Scientist: A tyrosine stands out on a strand of our target, a NAC domain-containing protein from Saliceae, just beyond a greasy loop. We start from a 70-residue minibinder.

The target is: MASGGQALNVPVLLAGYKFSPDNDDLIVYYLKRKILGQQLPADVITTTDVYASSPDKLPLDDFKGGVPNEWFFFSTRSKDDNIIALDGGYYAIDPEGAGPITWEGKVVGYVKTLNFYQGSSPNGTETEWMVEEFRVNPEFVPINNNDRSTREKIENLVACKISRVQPEPEW

The starting binder is: VPSEEEEAENREFAREVVKNMAKHLGEELSEEEIERRADEMVEKIRKAKEKVGDPYLEMLRKHFKPEPPQ

Colleague: That tyrosine is the target's Y17. Every structure and binding outcome here is computed, and none is measured.

Scientist: Each round makes swaps in the parent, the best binder so far. Is binding preserved with E to D at position 16 and K to G at position 65?

Colleague: No, predicted binding is sharply reduced. In the parent, E16 grazes target Y17, and K65 pairs backbones with target K18. The variant has no reliable placement. Glycine may loosen that strand pairing, but neither swap is isolated.

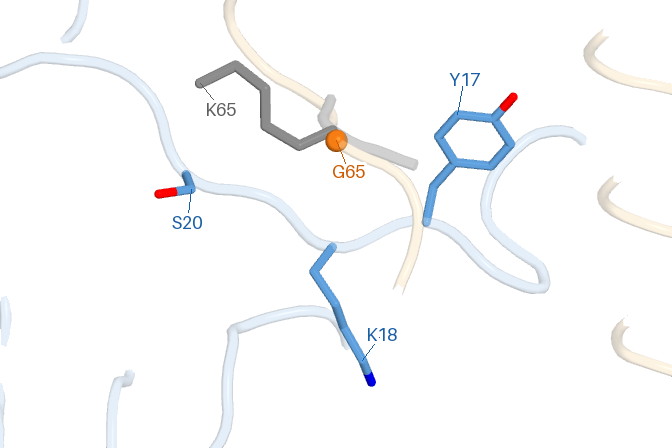
K to G at binder position 65 near target Y17, K18 and S20, with the old side chain gray, the new one orange and target residues blue. In every panel, a dashed line is a polar contact in that particular model; the text follows the consensus of the predictions, so the two can differ.

Scientist: Do M to L at position 21 and K to R at position 62 improve binding?

Colleague: No, predicted binding declines steeply. The parent's M21 rests against target A15, and its K62 forms a salt bridge with target D25. Both swaps are conservative, yet the variant cannot be placed with confidence, and the old contacts don't explain why.

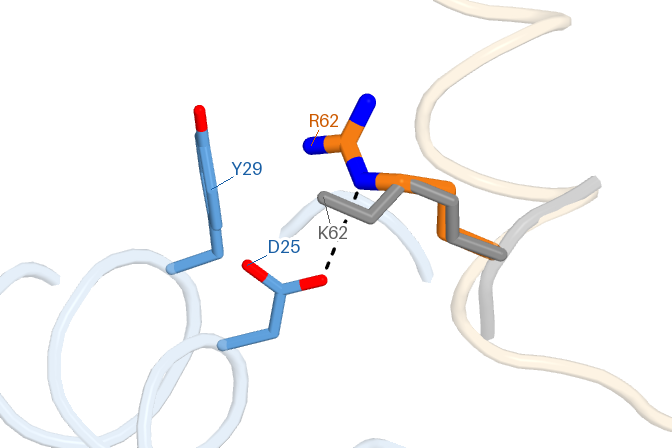
K to R at binder position 62, beside target D25 and Y29.

Scientist: What is the effect of V to M at position 17, K to F at position 44 and K to F at position 65?

Colleague: Predicted affinity decreases. Binder M17 adds target L14 to the valine's contacts, F44 reaches target N9, V10 and L13, and F65 keeps the backbone pairing. Binder L25 loses target A15, but the contacts give no clear cause. More hydrophobic contact evidently isn't enough.

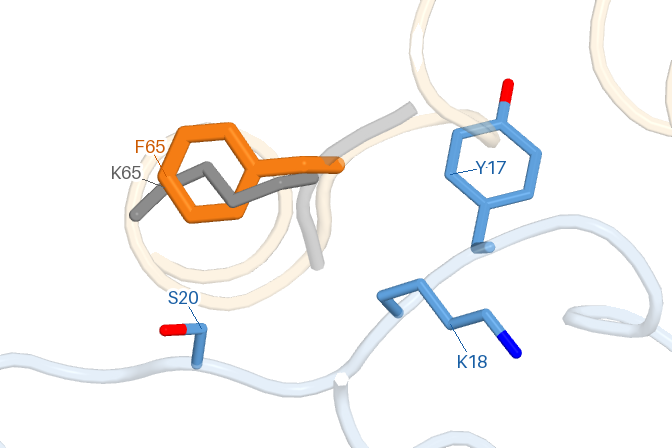
K to F at binder position 65, with target Y17, K18 and S20.

Scientist: With A to G at position 48 and Y to E at position 56, does the variant match the parent?

Colleague: It falls far short in the prediction, with no dependable pose. The parent's A48 only brushes the target, but its Y56 lies against target P41 and hydrogen-bonds to the backbones of P41 and L8. Replacing that ring with a charge is the likelier problem.

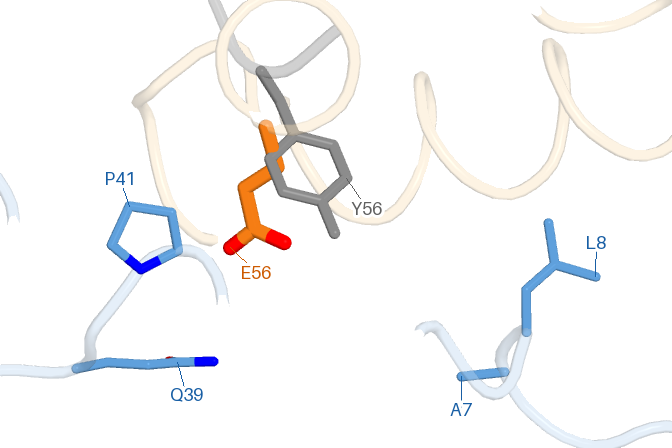
Y to E at binder position 56, near target A7, L8, Q39 and P41.

Scientist: Is binding preserved with K to Q at position 65 and P to Q at position 66?

Colleague: No, it's predicted to be greatly reduced, and the placement is uncertain. The parent's K65 pairs with target K18, while its P66 leans on target Y17. Losing proline may cost both that contact and the stiffness that positions the strand.

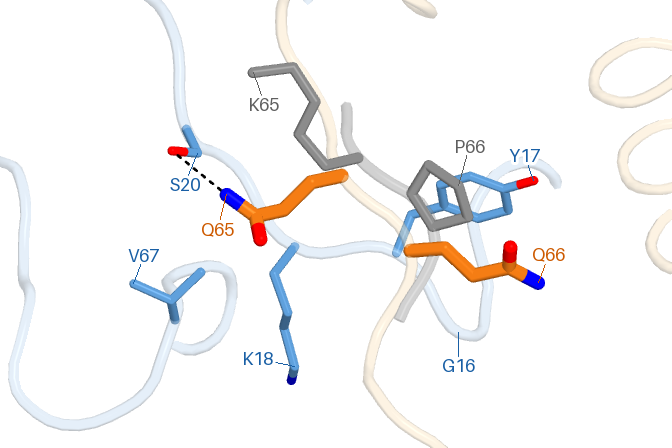
K to Q at binder position 65 and P to Q at 66, with target G16, Y17, K18, S20 and V67.

Scientist: Do F to W at position 64 and E to L at position 67 improve on the parent?

Colleague: Yes, modelled binding improves. Binder F64 sits among target L13, Y17, F19, A42 and V44, and tryptophan keeps those while adding L14 and K18. Binder L67 keeps the backbone bond to target G16 and gains Y17. Both plausibly bury more nonpolar surface, and both carry into the new parent.

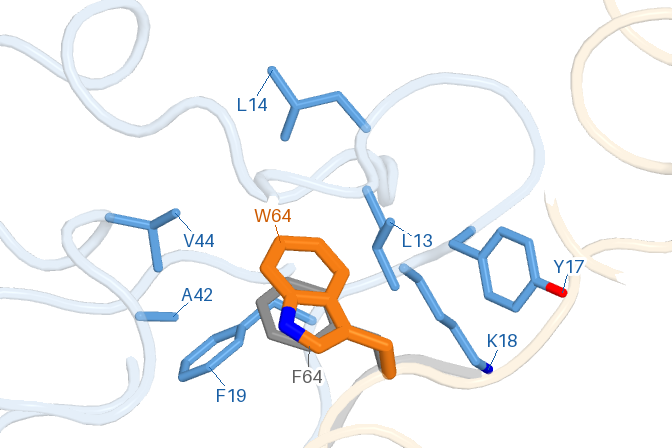
F to W at binder position 64, among target L13, L14, Y17, K18, F19, A42 and V44.

Scientist: How do E to N at position 16 and L to F at position 25 affect affinity?

Colleague: Computed affinity decreases sharply. Binder position 16 still skims target Y17, and F25 meets target A15 as leucine does. Elsewhere, binder H24, A48 and K51 lose target A15, V10 and Q39, respectively. That suggests a shifted fit, though I can't assign it to either swap.

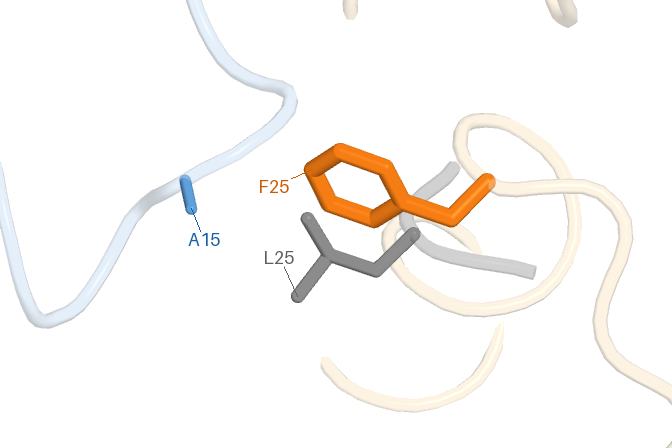
L to F at binder position 25, beside target A15.

Scientist: Where do N to H at position 20, H to Y at position 24 and A to G at position 48 leave us?

Colleague: Far short of the parent's predicted binding, without a trustworthy pose. The parent's N20 hydrogen-bonds to the backbone of target G16, its H24 touches A15 and G16, and its A48 meets N9 and V10. Histidine may be unable to replace the asparagine's bond, but that's an inference.

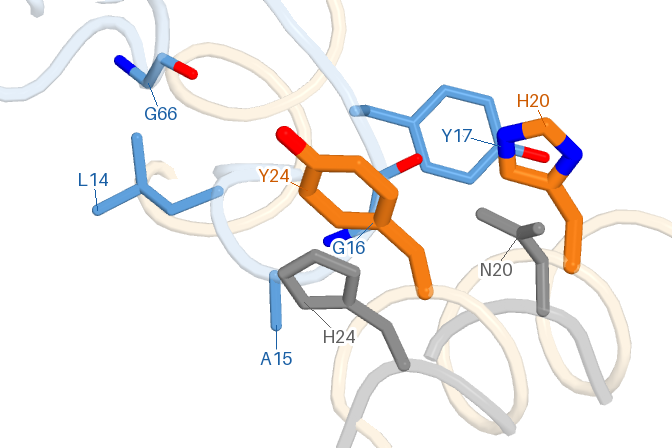
N to H at binder position 20 and H to Y at 24, laid onto the parent's pose near target L14, A15, G16, Y17 and G66.

Scientist: Does binding survive K to H at position 62 and W to D at position 64?

Colleague: No, it's expected to drop steeply, and no convincing placement emerges. Histidine is mostly neutral, a poor substitute in the salt bridge to target D25. Aspartate would put a charge in the hydrophobic pocket that tryptophan fills. Either could be costly.

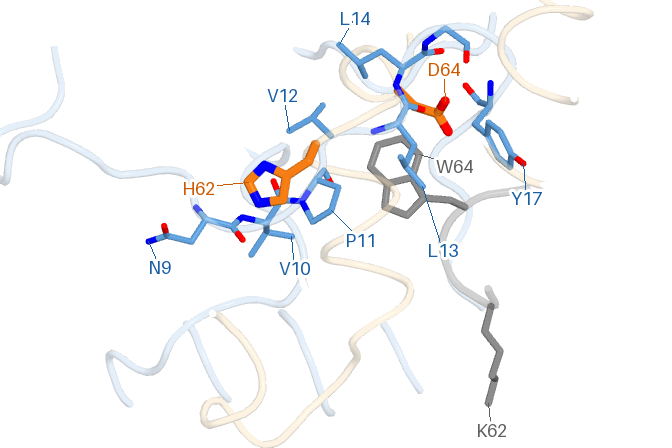
W to D at binder position 64 and K to H at 62, laid onto the parent's pose with target N9 through A15 and Y17.

Scientist: Is binding better with M to Q at position 21, H to Y at position 24 and L to F at position 25?

Colleague: Yes, predicted binding improves, making this the parent. Where methionine only touches target A15, binder Q21 hydrogen-bonds to the backbones of L13 and A15. An amide suits a loop with exposed backbone. Binder Y24 keeps target G16 but loses A15, which F25 still covers. Both aromatics also appear in earlier losing rounds, so context seems to matter, and glutamine can't take sole credit.

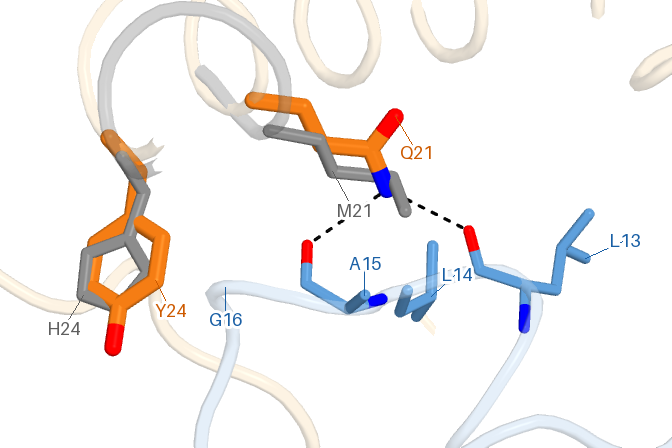
M to Q at binder position 21 and H to Y at 24, with target L13, L14, A15 and G16.

Scientist: What do V to A at position 17 and P to A at position 55 do to affinity?

Colleague: Modelled affinity decreases greatly. Binder V17 nestles against target L14 and Y17, which alanine scarcely reaches. Position 55 loses its faint touch on target Y29, and binder Y56 loses its hydrogen bond to target P41. Lost packing and a looser loop could both contribute.

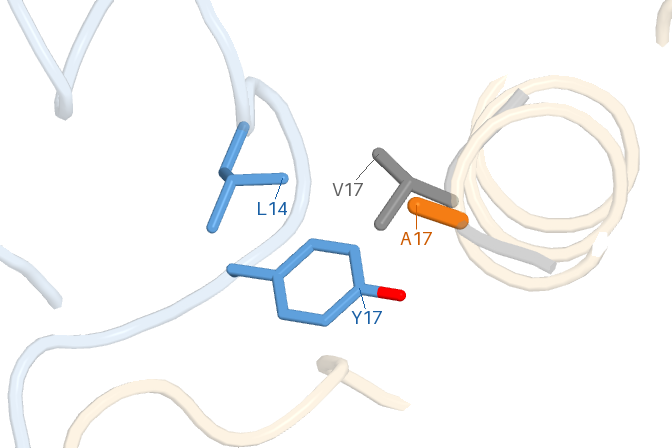
V to A at binder position 17, near target L14 and Y17.

Scientist: How do E to F at position 16, Y to F at position 24 and F to R at position 25 compare with the parent?

Colleague: They fall far short of its predicted binding. Binder position 16 remains marginal and F24 still meets target G16, but R25 largely loses target A15. A charged, flexible chain probably covers that methyl group poorly, though the other swaps may matter too.

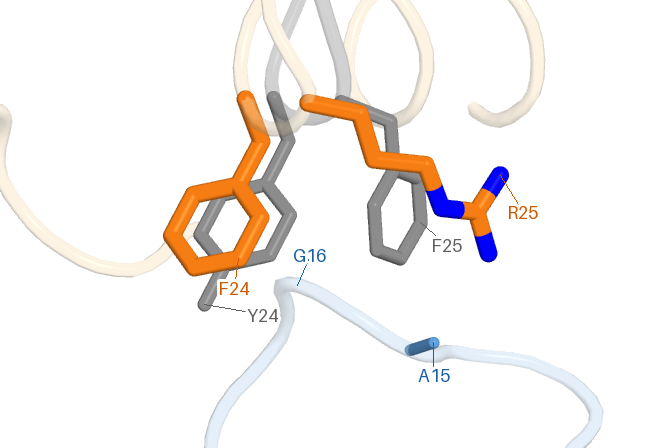
Y to F at binder position 24 and F to R at 25, beside target A15 and G16.

Scientist: Is binding preserved with L to D at position 60, H to R at position 63 and L to S at position 67?

Colleague: No, it's severely reduced in the prediction, with no settled pose. The parent's H63 fits among target P21, D25, Y29 and Y30, hydrogen-bonding to D25 and Y30. Arginine may not reproduce that geometry. The other swaps remove leucines that cover target V10 and Y17.

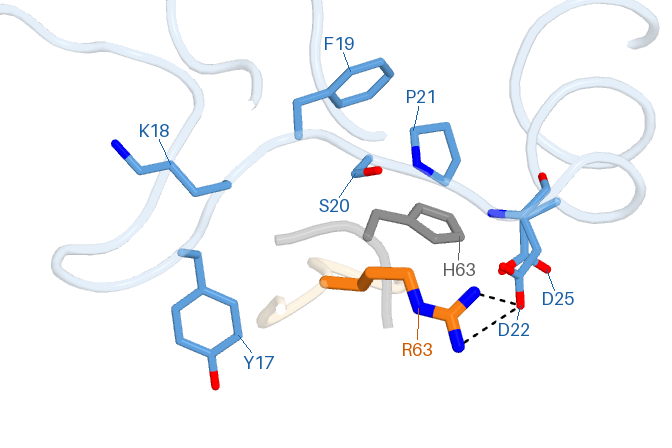
H to R at binder position 63, with target Y17 through D22 and D25.

Scientist: Do A to G at position 48, Y to W at position 56 and M to L at position 59 improve binding?

Colleague: Yes, computed binding improves, and they carry forward. Binder W56 keeps the tyrosine's contacts with target L8 and P41, including the backbone bond to P41. Binder L59 keeps target Y29 and P41, G48 eases off target L8, and K44 gains target L13. The larger ring may fit more snugly, though the contacts change too little to say. Glycine is tolerated here, so it may not explain the earlier losses.

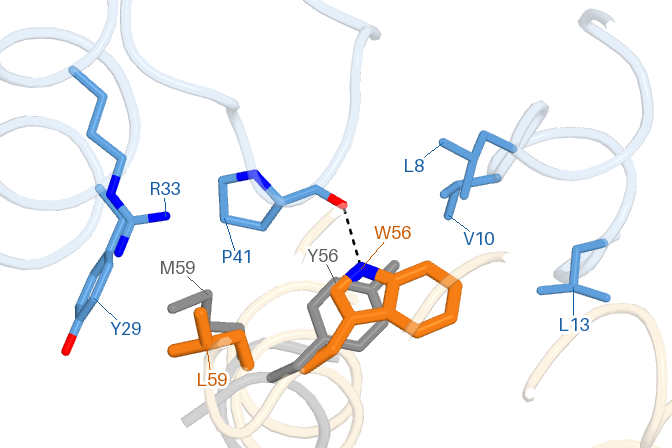
Y to W at binder position 56 and M to L at 59, with target L8, V10, L13, Y29, R33 and P41.

Scientist: What is the effect of K to R at position 23 and M to K at position 41?

Colleague: There's no discernible effect on predicted affinity, so the parent stays. Binder position 23 makes no lasting contact either way. Binder K41 keeps the methionine's contact with target L13 and adds a bond to its backbone, while K44 loses L13, perhaps an even trade.

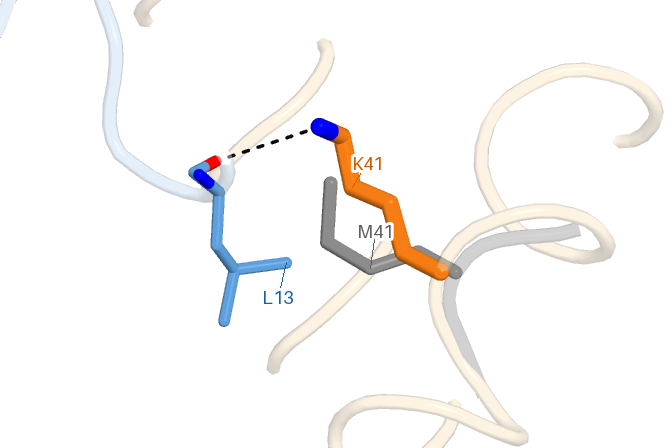
M to K at binder position 41, beside target L13.

Scientist: Which design is best overall?

Colleague: That parent, carrying Q21, Y24, F25, G48, W56, L59, W64 and L67. It is predicted to bind far better than the start, with a confidently modelled interface.

Its sequence is: VPSEEEEAENREFAREVVKNQAKYFGEELSEEEIERRADEMVEKIRKGKEKVGDPWLELLRKHWKPLPPQ

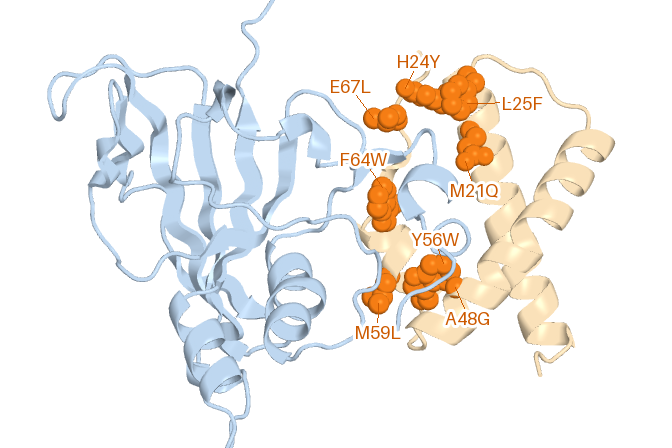
The final complex, with the target pale blue, the binder pale orange and side chains that differ from the start as orange spheres.

Scientist: So what does this target want from a binder?

Colleague: The predictions favor large aromatics at binder position 64, in the pocket by target Y17 and F19, and at 56, against target L8 and P41, with leucines at 59 and 60. They favor keeping binder K62 and H63 facing target D25, and K65, P66 and L67 running along target G16 to K18. On the binder's first helix, they favor valine at 17, hydrogen-bonding amides at 20 and 21, and aromatics at 24 and 25 alongside that glutamine.

They disfavor charges at binder positions 25, 56, 60 and 64, shrinking V17, and loosening the strand. Every round changes several residues, so these preferences are best supported in combination.